The target was a DUF3800 domain-containing protein.

Target sequence: MTNCVYIFLDEGGNFDFSSKGTPYFVLTSVTMKRPFSTYTQIDEYKHDCLEYGLNTEYFHCAEDNAHVRKKVFGILGNALNHIKIDSLVVEKRKTEPALHDEKQFYPKMLGYLLRHVMERENGTHIDEIIVITDTIPIKRKRESVEKAIKHILKEMLPEDCRFKILHHASKSHYGLQIADYCNWAIFRKWQTGDTEYYDRIKPALSSEFDIFRTGTRYYY

Starting minibinder sequence: SILEMIAKQYRYLMELIELFFELTVKIISKKENGEDASDLIDELKQTGRQIVEAYERLVELIKEAQ

Computed backbone of the complex, before any changes:
């Protein structure tokens, strides 16, 4: 029987490394295996929204209203046994200036997150890993991100484990929308201290890693 | 059935009103603790607009049932 693991990625925060930017950057992975038990409930709620007269194309936590957030987090709260959440948290002012460029920063942080996720999965037999991110319209950034993911997976996976890296629109995968919600909840906790939505997903949070926790130097 | 659509829309409207009350309680709590409530106030305003929209759609469904 084939063991195929899906990893959906999302991030929160901006790439403005100044006092005007977000204090944190959060990168989140949601790991799932088929069957995706949450998809039916999310899809049913999406259609309820249409029948309420809303123009819901897909769920995007930052832009969704409070009622939608409450319902989607409620669905996630009932399905936590079917997902694993891993998060990398970066206090941006502790980040060295060489990484204050999105093209350097994002692939590097993604590599750290995936290294941690793969270490957690060590000792589990996996036949295939499918990594799905949102679309990356800039070709050089997409190629850089893909290279970083490939490097980590090739380094950490057995020779007989296959992998794919896909860049699809968030609206095409409920898994990307779930990752968006999980990342938003974690980002909100780190940015504001508001744990309301974080607490609803916390039981599925396998790791939450503040990469510069022990650092004392602020670069701005 | 149109009656099922009306019942479903009515339930949605009631959930929005409950949320409006929940947000109001949170705002009052934030203010009593001297905390910033501006994000919650923005959510309250948005929920209020949604209540109006949900009510208008409910009325439209009732008219269609005639």
């Amino acid at each position: 029987m084939t063991n195929c693991v899906y990893i959906f990625l999302d991030e929160g925060g901006n790439f403005d490394f100044s006092s005007k930017g977000t204090p944190y950057f959060v990168l989140t992975s949601v790991t799932m295996k088929r069957p995706f038990s949450t998809y039916t409930q999310i899809d049913e709620y999406k259609h309820d929204c249409l029948e309420y007269g809303l123009n819901t194309e897909y769920f995007h936590c930052a832009e969704d209203n409070a009622h939608v957030r409450k319902k989607v987090f409620g669905i996630l709260g009932n399905a936590l046994n079917h997902i694993k959440i891993d998060s990398l948290v970066v206090e941006k002012r502790k980040t060295e200036p060489a990484l204050h460029d999105e093209k350097q920063f994002y692939p590097k942080m993604l590599g750290y997150l995936l290294r941690h996720v793969m270490e957690r999965e060590n000792g589990t037999h996996i036949d295939e890993i499918i990594v799905i991110t949102d679309t990356i319209p800039i070709k050089r950034k997409r190629e850089s991100v893909e290279k970083a993911i490939k490097h980590i997976l090739k380094e950490m996976l057995p020779e007989d484990c296959r992998f794919k890296i896909l860049h699809h629109a968030s609206k095409s995968h409920y898994g990307l929308q779930i990752a968006d919600y999980c990342n938003w909840a974690i980002f909100r906790k780190w940015q504001t201290g508001d744990t309301e939505y974080y607490d609803r997903i916390k039981p599925a949070l396998s790791s939450e890693f503040d990469i510069f926790r022990t650092g004392t130097r602020y670069y701005y | 059935s149109i009656l099922e659509m009306i019942a479903k829309q009515y339930r949605y409207l009631m959930e929005l009103i409950e949320l409006f009350f929940e947000l109001t309680v949170k705002i009052i709590s934030k203010k009593e603790n001297g905390e910033d409530a501006s994000d919650l106030i923005d959510e309250l305003k948005q929920t209020g607009r949604q209540i109006v929209e949900a009510y208008e759609r409910l009325v439209e469904l009732i008219k269609e049932a005639q």

All structures and binding effects described here were predicted by computation, and none was measured in a laboratory.

The first design carried p.Glu15Asp in helix 1 of the binder, where the glutamate had hydrogen-bonded to target His67 and formed a salt bridge with target Lys71. Placed in the starting sequence, the change shifted predicted binding unfavorably and was dropped. The complex could not be modelled reliably, but aspartate keeps the charge on a shorter side chain, which suggested that reach mattered here.

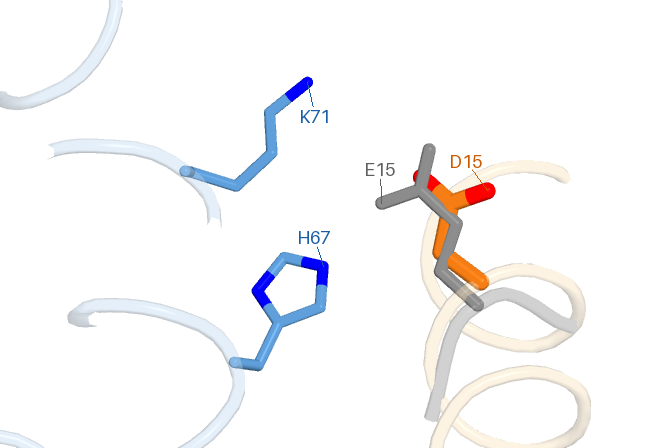
The p.Glu15Asp change beside target His67 and Lys71, with the old side chain in gray, the new one in orange and target residues in blue. These views use one predicted model apiece and draw its polar contacts as dashes; some don't hold up in repeat predictions, and the text doesn't count them.

Also in helix 1, p.Lys8Phe replaced a lysine that had rested against target Asp48 and Tyr52 and formed salt bridges with Asp48 and Glu51. The variant's predicted grip loosened greatly, and the starting sequence was retained. No dependable binding geometry emerged, although losing a positive charge beside this acidic patch was a plausible cause.

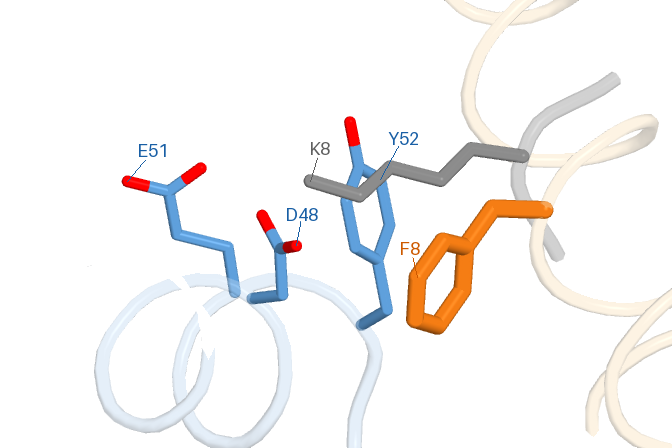
The p.Lys8Phe change with target Asp48, Glu51 and Tyr52.

In binder helix 2, p.Gln46Asn shortened a side chain that had lain against target Asn65. Under this change, computed binding was essentially unaffected, and glutamine was kept. The asparagine made no lasting contact with the target, implying that the original contact contributed little.

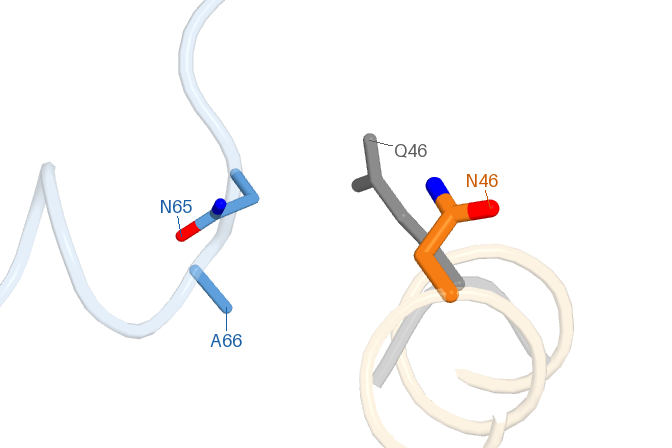
The p.Gln46Asn change with target Asn65 and Ala66.

One turn along that helix, p.Gln50Leu replaced another glutamine that had touched target Asn65. The change was predicted to enhance affinity, and this became the best design so far. Leucine still lay against Asn65, so the gain may have come from covering the same surface with a nonpolar side chain, which is cheaper to remove from water than an amide.

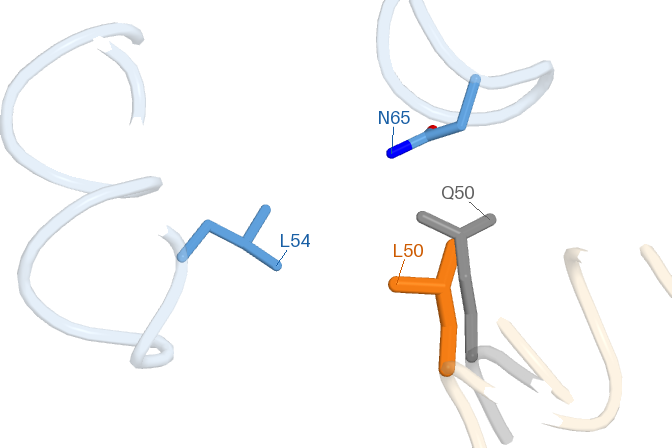
The p.Gln50Leu change with target Leu54 and Asn65.

In that background, p.Gln9Ile altered a helix 1 glutamine that had leaned on target Tyr52 and hydrogen-bonded to its backbone. The change left predicted binding about where it was and was not adopted. Isoleucine preserved the packing without the hydrogen bond, while binder Arg57 lost contact with target Gly53. Neither lost interaction appeared essential.

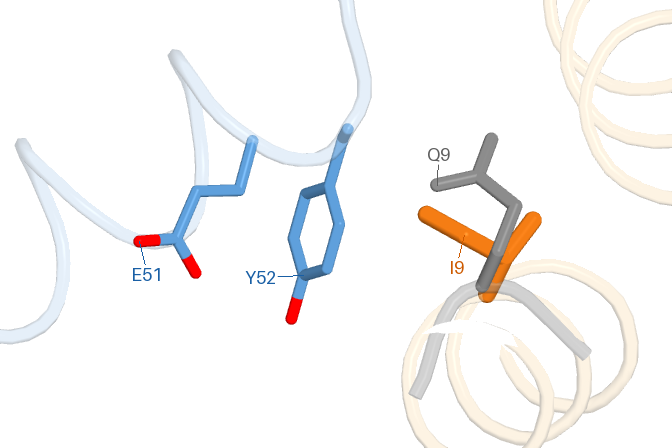
The p.Gln9Ile change with target Glu51 and Tyr52.

The next design, p.Gln46Val, returned to the helix 2 glutamine resting on target Asn65. Its modelled grip neither tightened nor loosened appreciably, and glutamine again stayed. Valine only grazed Asn65, supporting the inference that close contact at this position was dispensable.

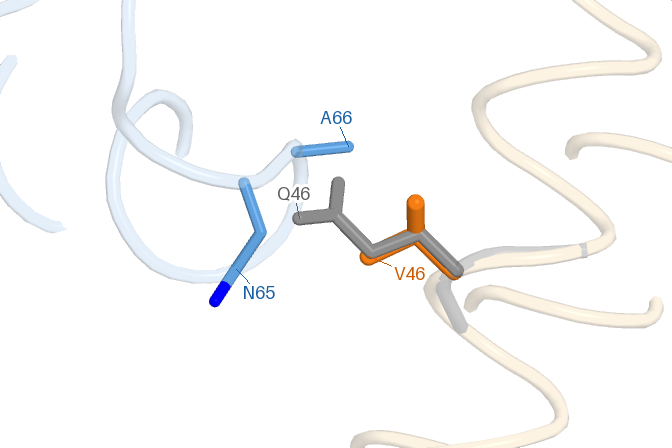
The p.Gln46Val change with target Asn65 and Ala66.

With p.Tyr12His, a smaller ring replaced the helix 1 tyrosine that had packed against target Tyr52 and His67. Predicted binding was much worse, and the change was discarded. Histidine touched Tyr52 but no longer His67. Binder Gln9 also lost its hydrogen bond to the Tyr52 backbone, and binder Arg57 its contact with target Gly53. The larger ring probably both spanned this surface and helped seat its neighbors.

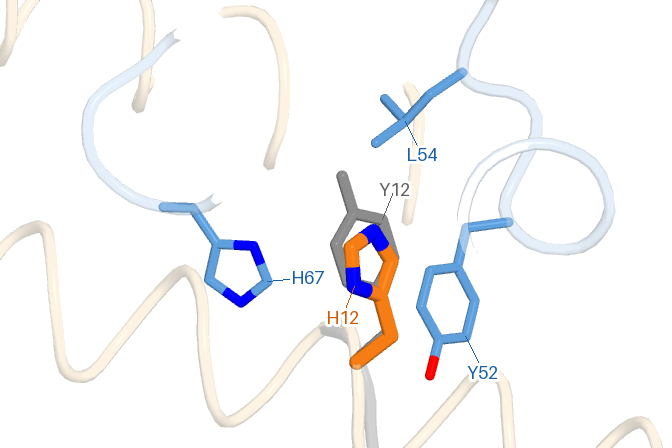
The p.Tyr12His change with target Tyr52, Leu54 and His67.

The p.Gln9Met design again replaced the binder glutamine that had engaged target Tyr52 through packing and a backbone hydrogen bond. The change was computed to be roughly neutral for affinity and was set aside. Like isoleucine, methionine retained only the packing, so the position seemed to tolerate nonpolar side chains of different shapes.

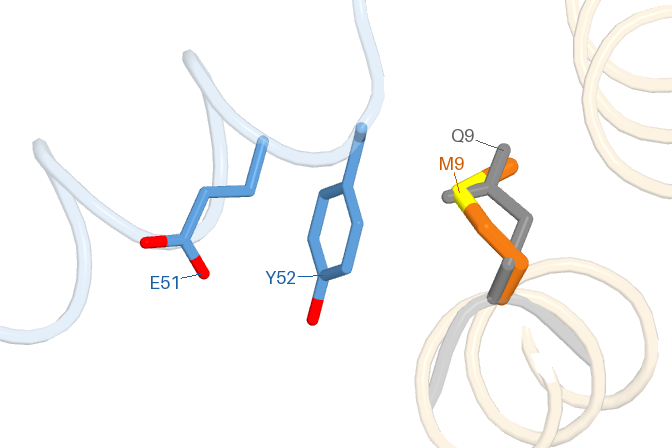
The p.Gln9Met change with target Glu51 and Tyr52.

Toward the end of binder helix 1, p.Lys31Ile replaced a lysine with no persistent target contact. Placed in the best design so far, it left predicted binding much as before and was not carried forward. Isoleucine did not engage the target either, consistent with a position outside the interface.

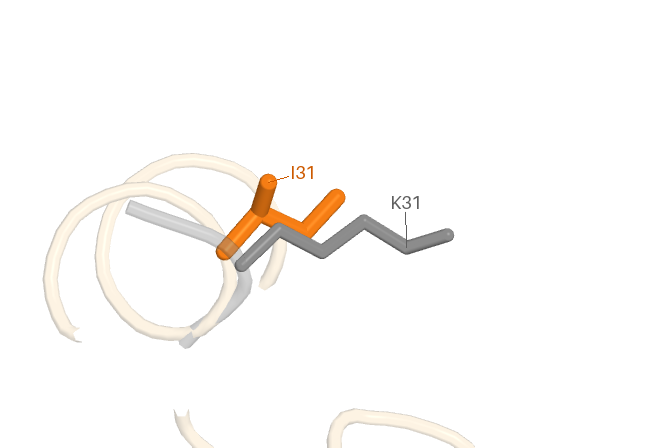
The p.Lys31Ile change, with no target residue near enough to be drawn.

In the middle of that helix, p.Leu16Phe enlarged a side chain that had rested on target His67. The predicted grip loosened, so leucine was retained. Phenylalanine reached target Leu54 as well as His67, and binder Tyr12 gained packing against target Tyr45 and Asp48 and a hydrogen bond to the latter. However, binder Lys8 lost its salt bridge to target Glu51, and binder Leu50 parted from target Asn65. The bulky ring may have shifted the interface at a cost that the added contacts did not repay.

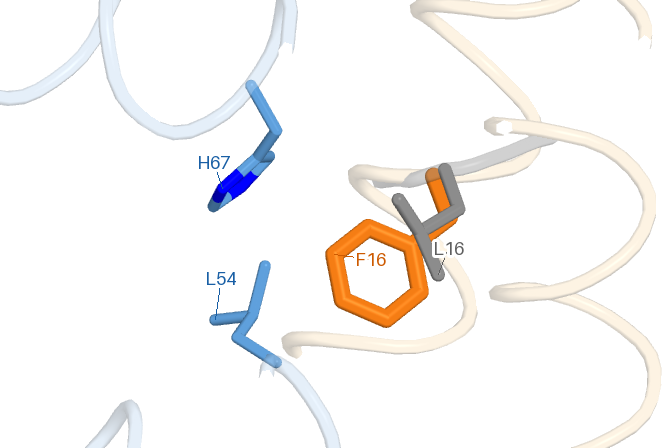
The p.Leu16Phe change with target Leu54 and His67.

The p.Leu44His design altered a helix 2 leucine that had made no sustained contact with the target. Under this change, predicted binding was better, and it joined p.Gln50Leu in the best design so far. Histidine also lacked a stable target contact, so the contacts did not explain the gain.

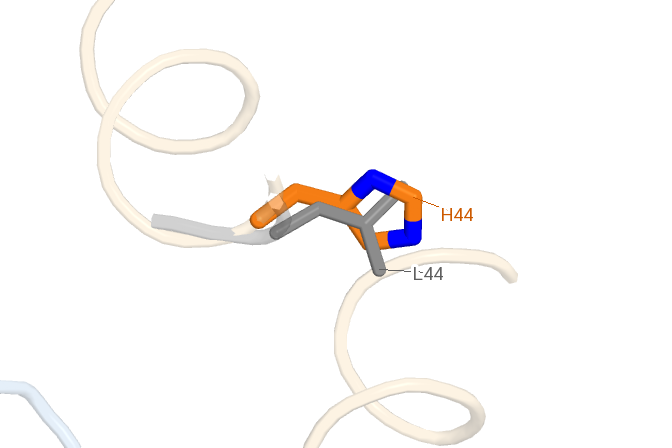
The p.Leu44His change, with no target residue close enough to be shown.

At the adjacent binder position, p.Glu43Phe replaced a glutamate that had touched target Ala66 and formed a salt bridge with target Arg69. The change was predicted to reduce affinity sharply and was rejected. Phenylalanine lay against both residues but could not pair with the arginine's charge, suggesting that packing was a poor substitute for the salt bridge.

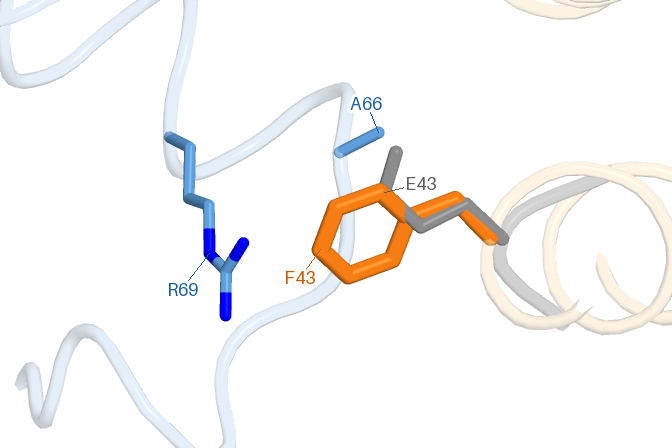
The p.Glu43Phe change with target Ala66 and Arg69.

The same glutamate, with its contacts to target Ala66 and Arg69, was shortened in p.Glu43Asp. Placed in the best design so far, this change shifted predicted binding favorably and was carried forward. Aspartate kept both the packing and the salt bridge. The contacts alone did not account for the gain, though a shorter side chain may have given up less freedom in forming the same ion pair.

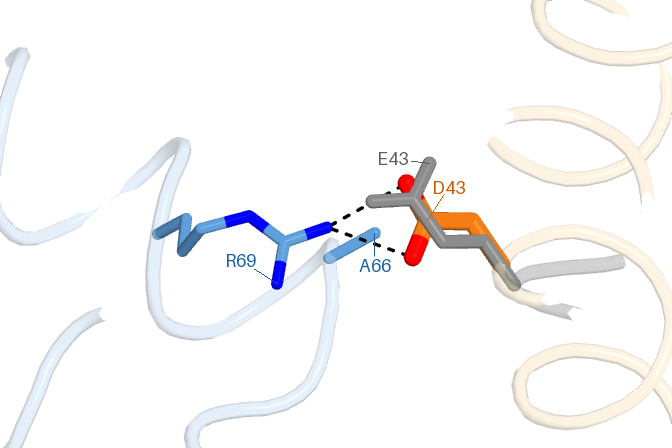
The p.Glu43Asp change with target Ala66 and Arg69.

Next, p.Leu50Tyr replaced the helix 2 leucine lying against target Asn65. The variant's computed grip loosened, and leucine stayed. Tyrosine maintained that contact and also reached target Leu54. Since leucine had outperformed glutamine too, the site appeared to suit a moderately sized side chain without a polar tip.

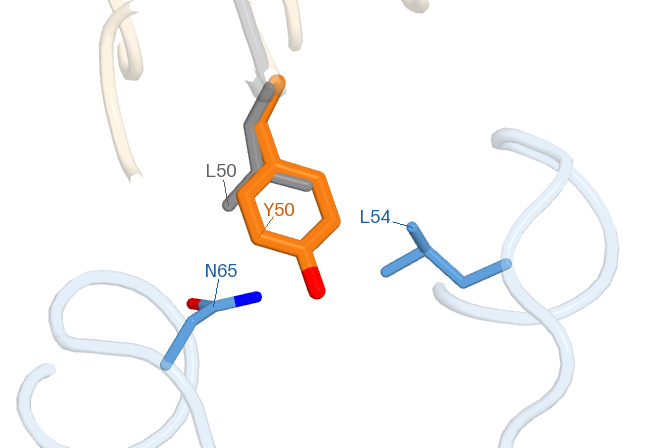
The p.Leu50Tyr change with target Leu54 and Asn65.

In binder helix 1, p.Thr24Ile replaced a threonine that had no regular partner on the target. Modelled binding was essentially unaffected, and the change was not kept. Isoleucine likewise found no partner, which probably explained why its added hydrophobicity made little difference.

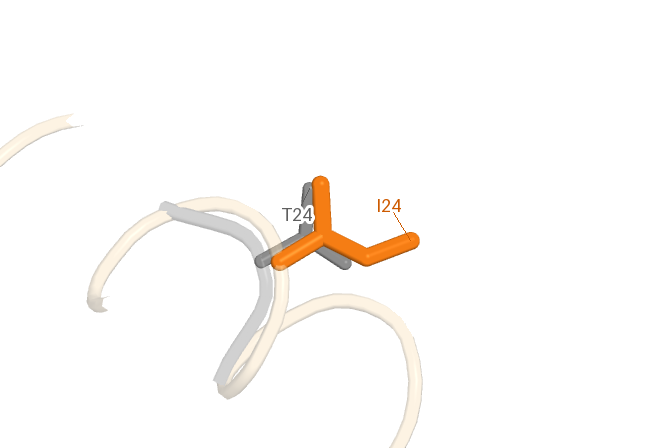
The p.Thr24Ile change, with no target residue near enough to appear.

The p.Arg57Gln design replaced a helix 2 arginine that had hydrogen-bonded to the backbone of target Glu51 and packed against target Tyr52 and Gly53. The change was approximately neutral for predicted affinity, and arginine was retained. Glutamine lost the packing but hydrogen-bonded to the backbones of both Glu51 and Tyr52, suggesting that a neutral donor could serve about as well as a charged one.

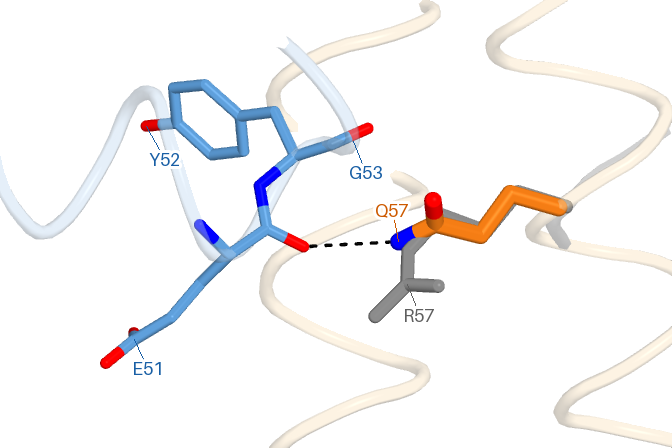
The p.Arg57Gln change with target Glu51, Tyr52 and Gly53.

The best design overall was p.Glu43Asp+p.Leu44His+p.Gln50Leu. It was predicted to bind far better than the starting minibinder, and its interface was modelled with confidence.

Final sequence: SILEMIAKQYRYLMELIELFFELTVKIISKKENGEDASDLIDDHKQTGRLIVEAYERLVELIKEAQ

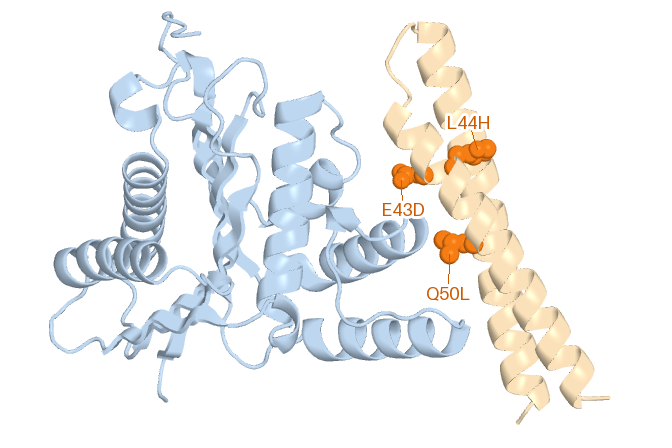
The whole final complex, with the target in pale blue, the binder in pale orange and the side chains that differ from the start as orange spheres.

Taken together, the predictions favored a binder that packed against target Tyr52, Asn65 and His67 while matching the surrounding charges. On helix 1, this meant a positive Lys8 facing target Asp48 and Glu51, a large aromatic Tyr12 spanning target Tyr52 and His67, a Glu15 long enough to reach target His67 and Lys71, and an aliphatic Leu16. On helix 2, they favored an acid at position 43 opposite target Arg69, preferably aspartate, and leucine at position 50 against target Asn65. Histidine was preferred to leucine at position 44 for reasons that remained unclear. The final interface also included binder Leu19 against target Ala66 and His67, and salt bridges from binder Glu22, Lys26 and Asp39 to target Lys70, Glu196 and Arg188, respectively, although these positions were never varied.

Binder positions 9, 24, 31, 46 and 57 tolerated the changes tried without clear benefit. The predictions argued against exchanging the charges at positions 8 and 43 for phenylalanine, shrinking the side chains at 12 and 15, and placing aromatic rings at 16 and 50, even where those rings reached additional target residues.